The target is a putative enzyme from Candidatus Puniceispirillum marinum.

Target sequence: MFIYCVTVSFTNKIGKGDLMNTVMICSATIATVFGQPIEIMTTEPQSDNPEIYVVTYKRPDDGTVWVNKCKVEGDRVIWGAIDGRWRTHNLDSKITFSESKTHVTITEVYSDGSATTKQYPK

Starting minibinder sequence: NKDLKEIAEFLENEEVQFILKDPGKSPLSKNEVKLLKKLLSKYIKNKKVREKLLKVLTKSVGKKPKEVLEKELEVEFGEGAAEVAKKVMKYIEQ

A model of the two together, with the target as the first chain:
């Protein structure tokens, strides 16, 4: 019973963010990698491939519109420009996330090995 | 002249080309800006030239990066810089 309850609850909670939290994780990721406020992000699953989330924002400085793709794989977040490559090269930063009851935390490890973290309230 | 040679060597660097070859739909990320600052310091002696070039790259990448980058480089560094950028960007885009 405990193993089954852990497995069932684990299936529902293993992702540290159920499906309703993936929008926030992807929004926070794009906000972090570009240094933009999370509140300007509009994030929705892609209709033809719902594991992929499309993050759109209008850059405040000049009003230009930017569109990115995002997916969550375990504790890692993979992203790229909507029409570009997935940012998985050794020269790209690596993004991971964690959750608490009150925050999503994004960790970005730069290509030189240095790292930053940023917390976003839920 | 001398600045143009340093700019050309910077733009020919394989990591610079890698950052710039995804010209389409994203601005430079924080990671990419950090990498570019390091590479600028490696190739370009003059601090003012480094700062101007970083500004040009930050403004140009992601929105019509080929044409905008070439025009902005020409405005800031003269006709020779735009010609070098065209050559390097054409090679990358192929």
């Amino acid at each position: 019973m405990f193993i089954y309850c852990v497995t069932v609850s684990f299936t529902n909670k293993i992702g540290k963010g159920d499906l309703m939290n993936t929008v926030m994780i992807c929004s926070a990721t794009i906000a972090t990698v570009f240094g933009q406020p999370i509140e300007i992000m509009t994030t929705e699953p892609q209709s033809d491939n719902p594991e992929i989330y499309v993050v759109t924002y209008k850059r405040p400085d000049d009003g230009t519109v930017w569109v990115n793709k995002c997916k969550v794989e375990g504790d890692r977040v993979i992203w790229g420009a909507i029409d570009g490559r997935w940012r998985t090269h050794n020269l790209d930063s690596k993004i991971t996330f964690s959750e608490s009851k009150t925050h999503v935390t994004i960790t970005e490890v730069y290509s030189d090995g240095s790292a930053t973290t940023k917390q976003y309230p839920k | 002249n001398k600045d143009l040679k340093e700019i050309a060597e910077f733009l020919e660097n394989e990591e610079v080309q890698f950052i710039l070859k995804d010209p389409g739909k994203s601005p430079l990320s924080k990671n990419e800006v950090k990498l570019l600052k390091k590479l600028l310091s490696k190739y370009i002696k003059n601090k003012k030239v480094r700062e101007k070039l970083l500004k040009v790259l930050t403004k140009s990448v992601g929105k019509k990066p080929k044409e905008v980058l070439e025009k902005e480089l020409e405005v800031e560094f003269g006709e020779g810089a735009a010609e070098v950028a065209k050559k390097v960007m054409k090679y990358i885009e192929q």

All structures here are modeled, so every effect on binding is a prediction rather than a measurement.

## Design 1: P23A and E83K

With P23A in helix 2 and E83K in helix 6, the binder scores above the starting design. Neither position touches the target steadily, before or after. Elsewhere, binder D22 gains a salt bridge to target R85, while binder L35 loses its packing on target L91. Removing a helical proline may help indirectly. Both changes carry forward into the current lead.

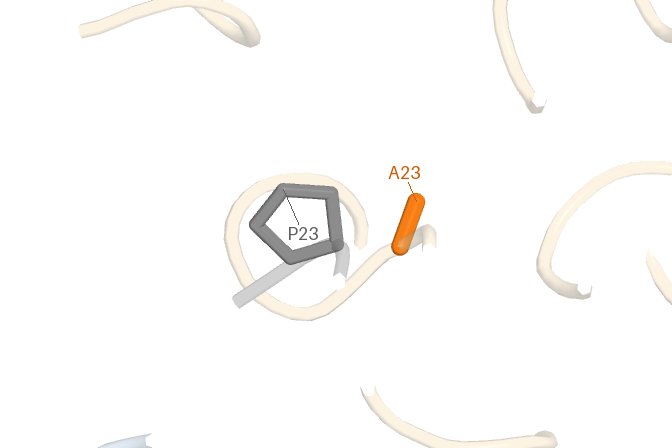
P23A has no target residue near enough to draw; close-ups show old side chains in gray, new ones in orange and target residues in blue. Throughout, dashed lines are the polar contacts of just the one model drawn; the description keeps to bonds found in a majority of the models.

## Design 2: D22Y and N31Y

Computed binding goes down sharply with D22Y in helix 2 and N31Y in helix 3. Binder position 22 trades salt bridges to target R85 and R87 for packing on R85. At binder position 31, tyrosine loses asparagine's hydrogen bonds to the backbone of target L91 and S111. Bulky rings probably suit these polar contacts poorly.

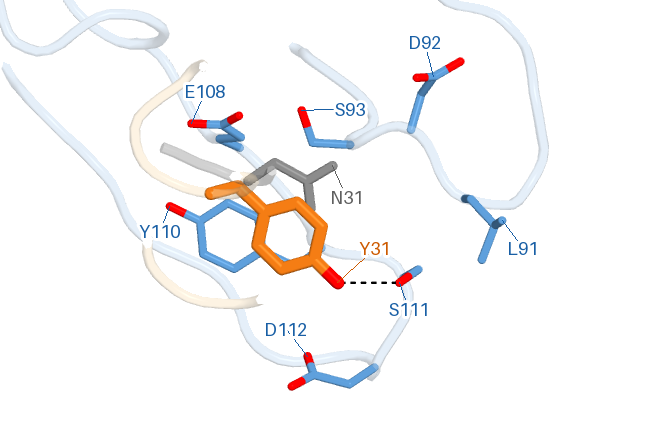
N31Y beside target L91, S93, Y110 and S111.

## Design 3: F18I and K34F

Combining F18I in helix 2 with K34F in helix 3 ranks far worse than the current lead. Binder F18 lies against target R85, H89 and L91, whereas isoleucine reaches only L91. Binder F34 still packs on target Y110 and D112 but cannot form lysine's salt bridge, and binder N31 loses its hydrogen bonds to target S111. Either change could be responsible.

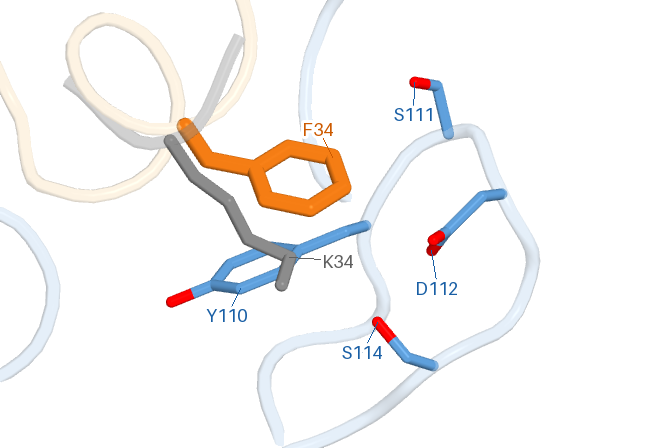
K34F near target Y110, D112 and S114.

## Design 4: K25R and L35I

K25R, in the loop after helix 2, and L35I, in helix 3, leave computed binding about unchanged. Arginine keeps lysine's packing on target D83 and adds a hydrogen bond to its backbone, while binder N31 loses one to target S111. Either side chain at binder position 35 merely grazes the target. The current lead stays.

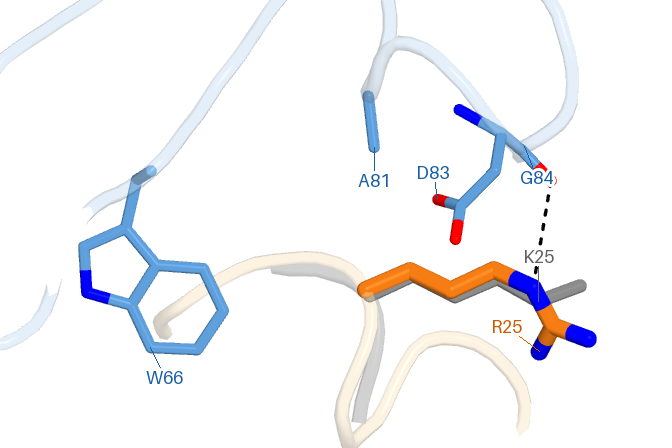
K25R with target A81, D83 and G84.

## Design 5: K34E and L35V

The helix 3 pair K34E and L35V scores level with the current lead and is not kept. Glutamate gives up the salt bridge to target D112 but still packs on target Y110, and valine remains peripheral. That salt bridge seems dispensable, which casts suspicion on F18I in design 3.

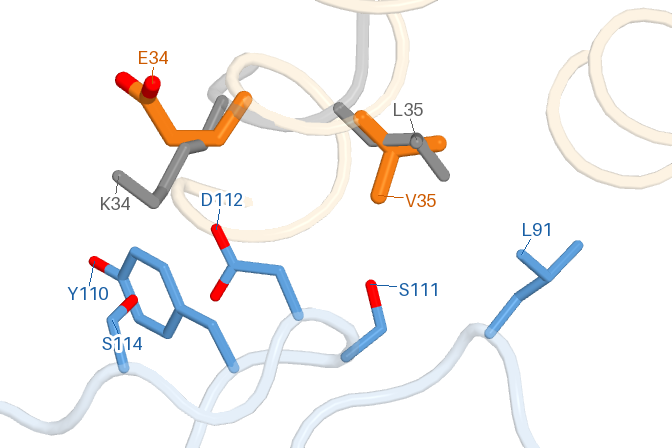
K34E and L35V near target L91, Y110 and D112.

## Design 6: T58S and P65F

T58S in helix 4 and P65F in helix 5 together rank better than the current lead. Neither position holds a steady target contact in either form. Binder K25 gains a hydrogen bond to the backbone of target D83, binder V61 settles on target W66, and binder D22 loses its salt bridge to target R87. The benefit may come from a subtle shift in the fold. This design becomes the current lead.

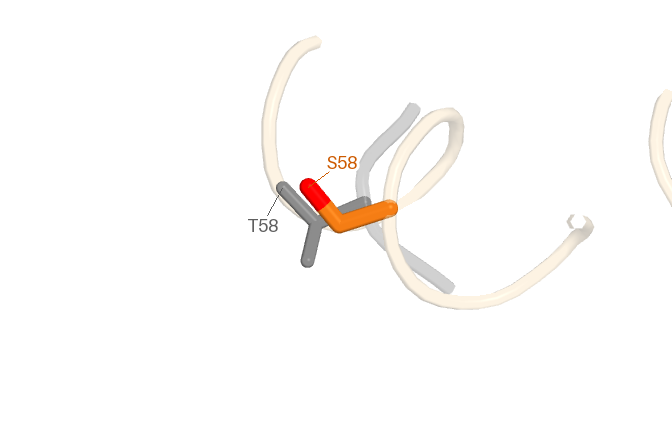
T58S, with no target residue close enough to appear.

## Design 7: F18E and K83E

With F18E in helix 2 and K83E in helix 6, the design scores far below the current lead. Glutamate at binder position 18 touches target L91 but loses R85 and H89, as isoleucine did. The missing ring is a likely cause, although K83E, away from the interface, also undoes part of design 1.

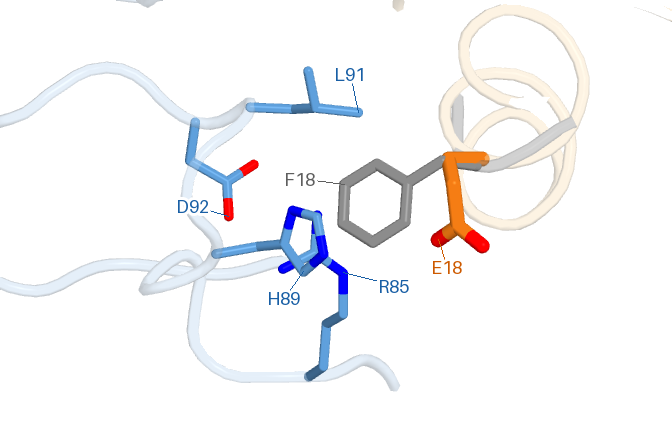
F18E facing target R85, H89 and L91.

## Design 8: K25N and K30M

Computed binding holds steady with K25N in the loop and K30M in helix 3. Asparagine leaves target D83 and packs on target A81. Methionine keeps the backbone hydrogen bond to target V33 and adds packing on target V33, F34 and Y110. Gains and losses may cancel, and the current lead stays.

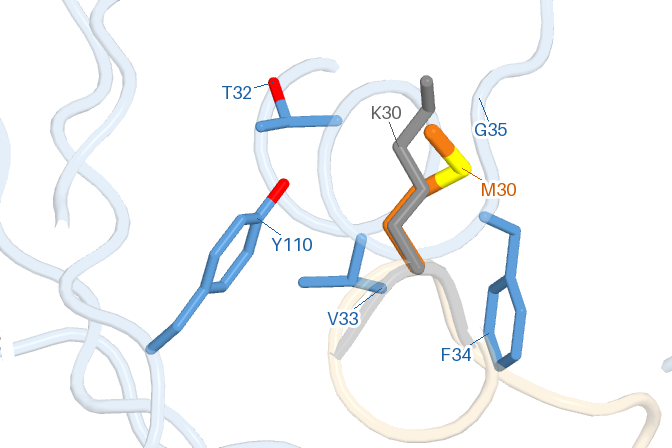
K30M beside target V33, F34, G35 and Y110.

## Design 9: D22E and S29P

D22E in helix 2 plus S29P in the following loop ranks about the same as the current lead. Glutamate swaps the salt bridge with target R85 for a hydrogen bond to its backbone. Proline extends serine's contact with target F34 to V33, W79 and R87. The broader packing brings no net gain, so neither change is kept.

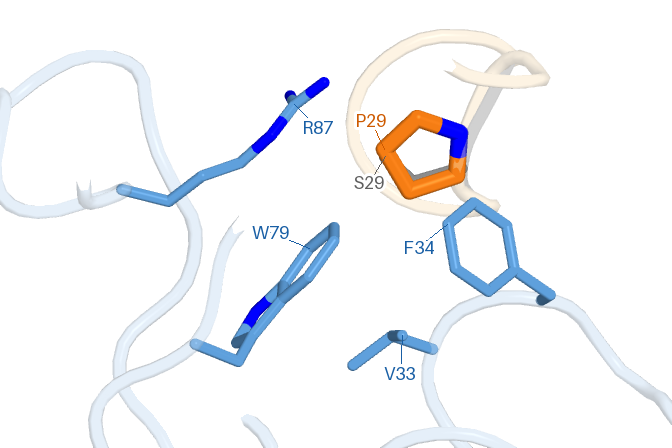
S29P among target V33, F34, W79 and R87.

## Design 10: F18M and D22E

Two helix 2 changes, F18M and D22E, send computed binding down. Methionine still reaches target R85, H89 and L91, and glutamate forms a salt bridge with target R87, though binder K25 and S26 lose hydrogen bonds. Since D22E was tolerated in design 9, a flexible chain may be a poor substitute for the flat ring of binder F18.

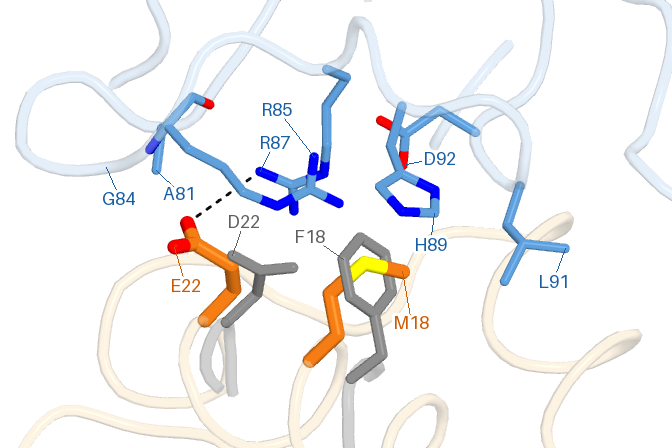
F18M and D22E against target R85, R87, H89 and L91.

## Design 11: L28F and G62P

The loop changes L28F and G62P rank worse than the current lead. Before and after, these positions only brush target F34 and W66, respectively. Binder K25 and S26 lose their hydrogen bonds to target D83 and R87, so altered loop shapes may be the cause.

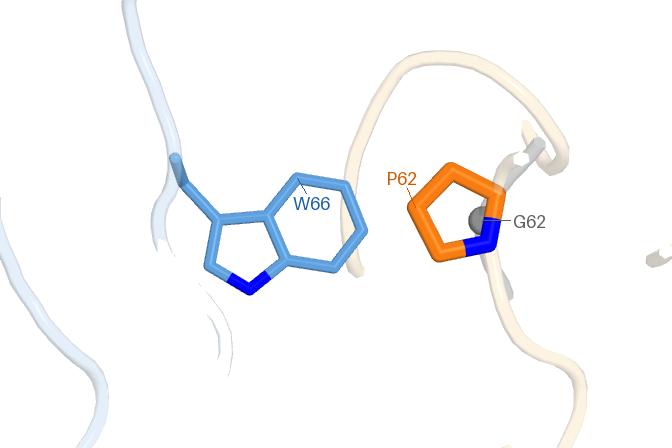
G62P near target W66.

## Design 12: P27W and K30L

A design carrying P27W in the loop and K30L in helix 3 scores below the current lead. Tryptophan keeps proline's packing on target F34 and W66 and adds R59. Leucine keeps the backbone bond to target V33 and adds packing on target F34. These contacts do not explain the drop; perhaps proline's rigidity matters.

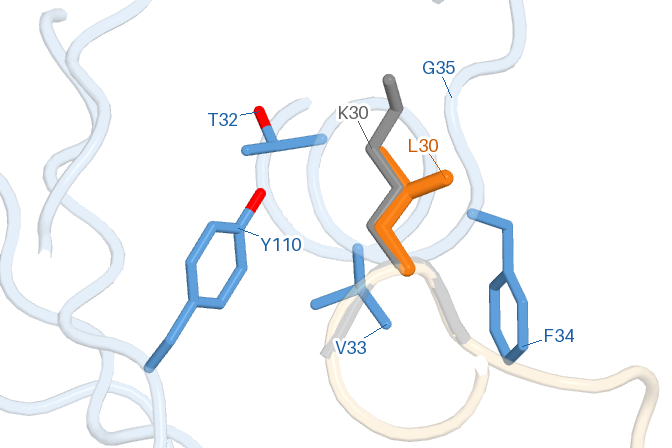
K30L alongside target V33, F34 and G35.

## Design 13: E15S and N31Q

E15S in helix 2 and N31Q in helix 3 make no appreciable difference to computed binding. Serine nearly loses contact with target L91. Glutamine preserves asparagine's hydrogen bonds to target L91 and S111 and packs more widely, suggesting that an amide suits this site at either length. The current lead stays.

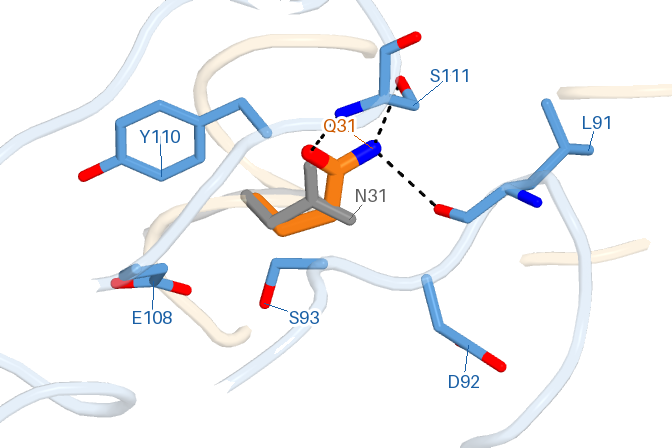
N31Q among target L91, D92, S93, Y110 and S111.

## Design 14: E15Q and S26K

Pairing E15Q in helix 2 with S26K in the loop ranks worse. Glutamine packs on target L91 just as glutamate does. Binder S26 hydrogen-bonds to target R87, whereas lysine loses that bond and puts a positive charge beside the arginine. Repulsion plausibly outweighs its new packing on target F34, W79 and A81.

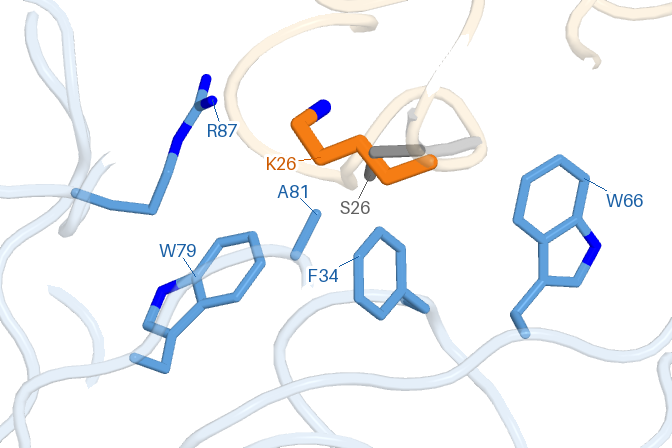
S26K near target F34, W79, A81 and R87.

## Design 15: D22G and K30F

Computed binding goes down with D22G in helix 2 and K30F in helix 3. Glycine abandons aspartate's contacts with target R85 and R87 and may also loosen the helix. Phenylalanine keeps the backbone bond to target V33 and adds packing on target F34 and Y110, apparently without making up the loss.

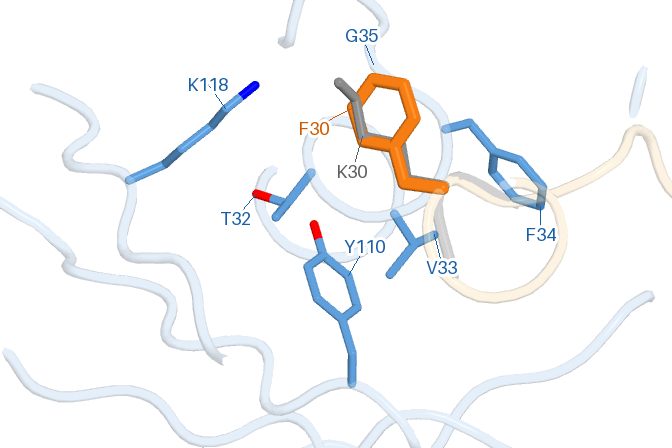
K30F beside target V33, F34, G35 and Y110.

## Design 16: F18H and L28I

With F18H in helix 2 and L28I in the loop, the binder scores below the current lead. Histidine still packs on target H89 and L91 but meets R85 through a hydrogen bond. Isoleucine, like leucine, only skims target F34. A smaller, polar ring probably covers this patch less well than phenylalanine.

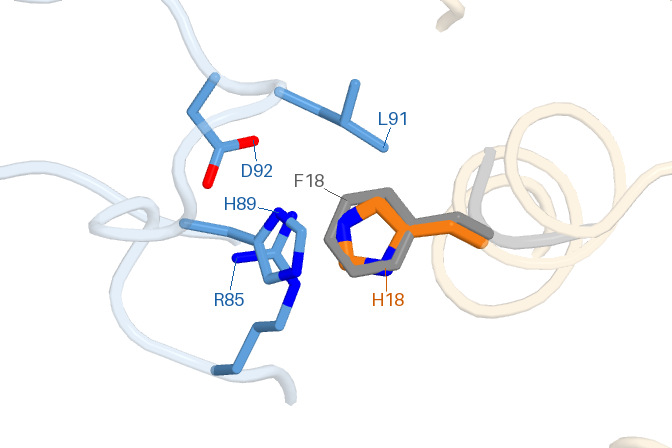
F18H with target R85, H89 and L91.

## Design 17: E32L and L35T

E32L and L35T, both in helix 3, rank far worse than the current lead. Leucine forfeits glutamate's salt bridge to target R87, while threonine gains a hydrogen bond to target S111. Earlier changes at binder position 35 were tolerated, so the lost charge pair is the likelier cause.

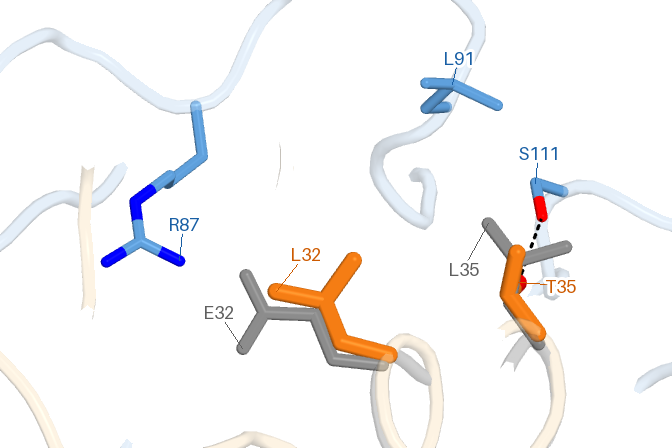
E32L and L35T near target R87, L91 and S111.

## What the target wants

Design 6 is the best overall, carrying P23A, E83K, T58S and P65F. It ranks far better than the start, and its interface is predicted with confidence.

Final sequence: NKDLKEIAEFLENEEVQFILKDAGKSPLSKNEVKLLKKLLSKYIKNKKVREKLLKVLSKSVGKKFKEVLEKELEVEFGEGAAKVAKKVMKYIEQ

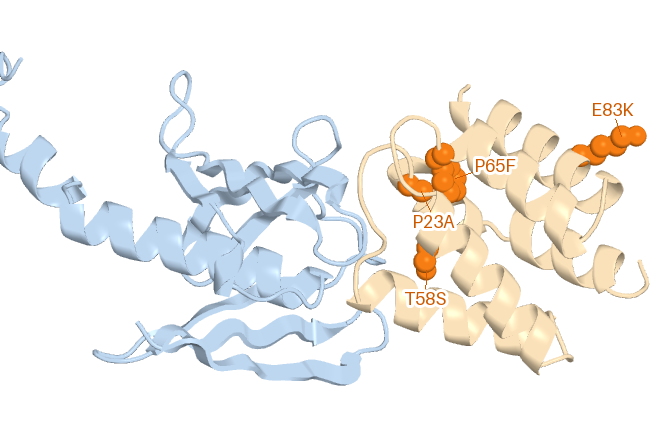
The final complex, with the target in pale blue, the binder in pale orange and side chains that differ from the start as orange spheres.

Because changes came in pairs, each preference is an inference. The predictions favor phenylalanine at binder position 18, covering target R85, H89 and L91. They favor acidic side chains at binder positions 22 and 32 and serine at 26, facing target R85 and R87. Binder position 31 suits an amide that bonds to the backbone of target L91 and S111. Proline at binder position 27 fits against target F34 and W66, while binder position 30 holds target V33 through its backbone.

Binder positions 15, 25, 29, 34 and 35 tolerate some variation. The predictions argue against replacing binder F18, removing the acids, placing positive charge beside target R87 or adding bulk simply to gain contacts. They also favor looking beyond the interface, since both improvements came from positions without steady target contact, and each included replacing a helical proline.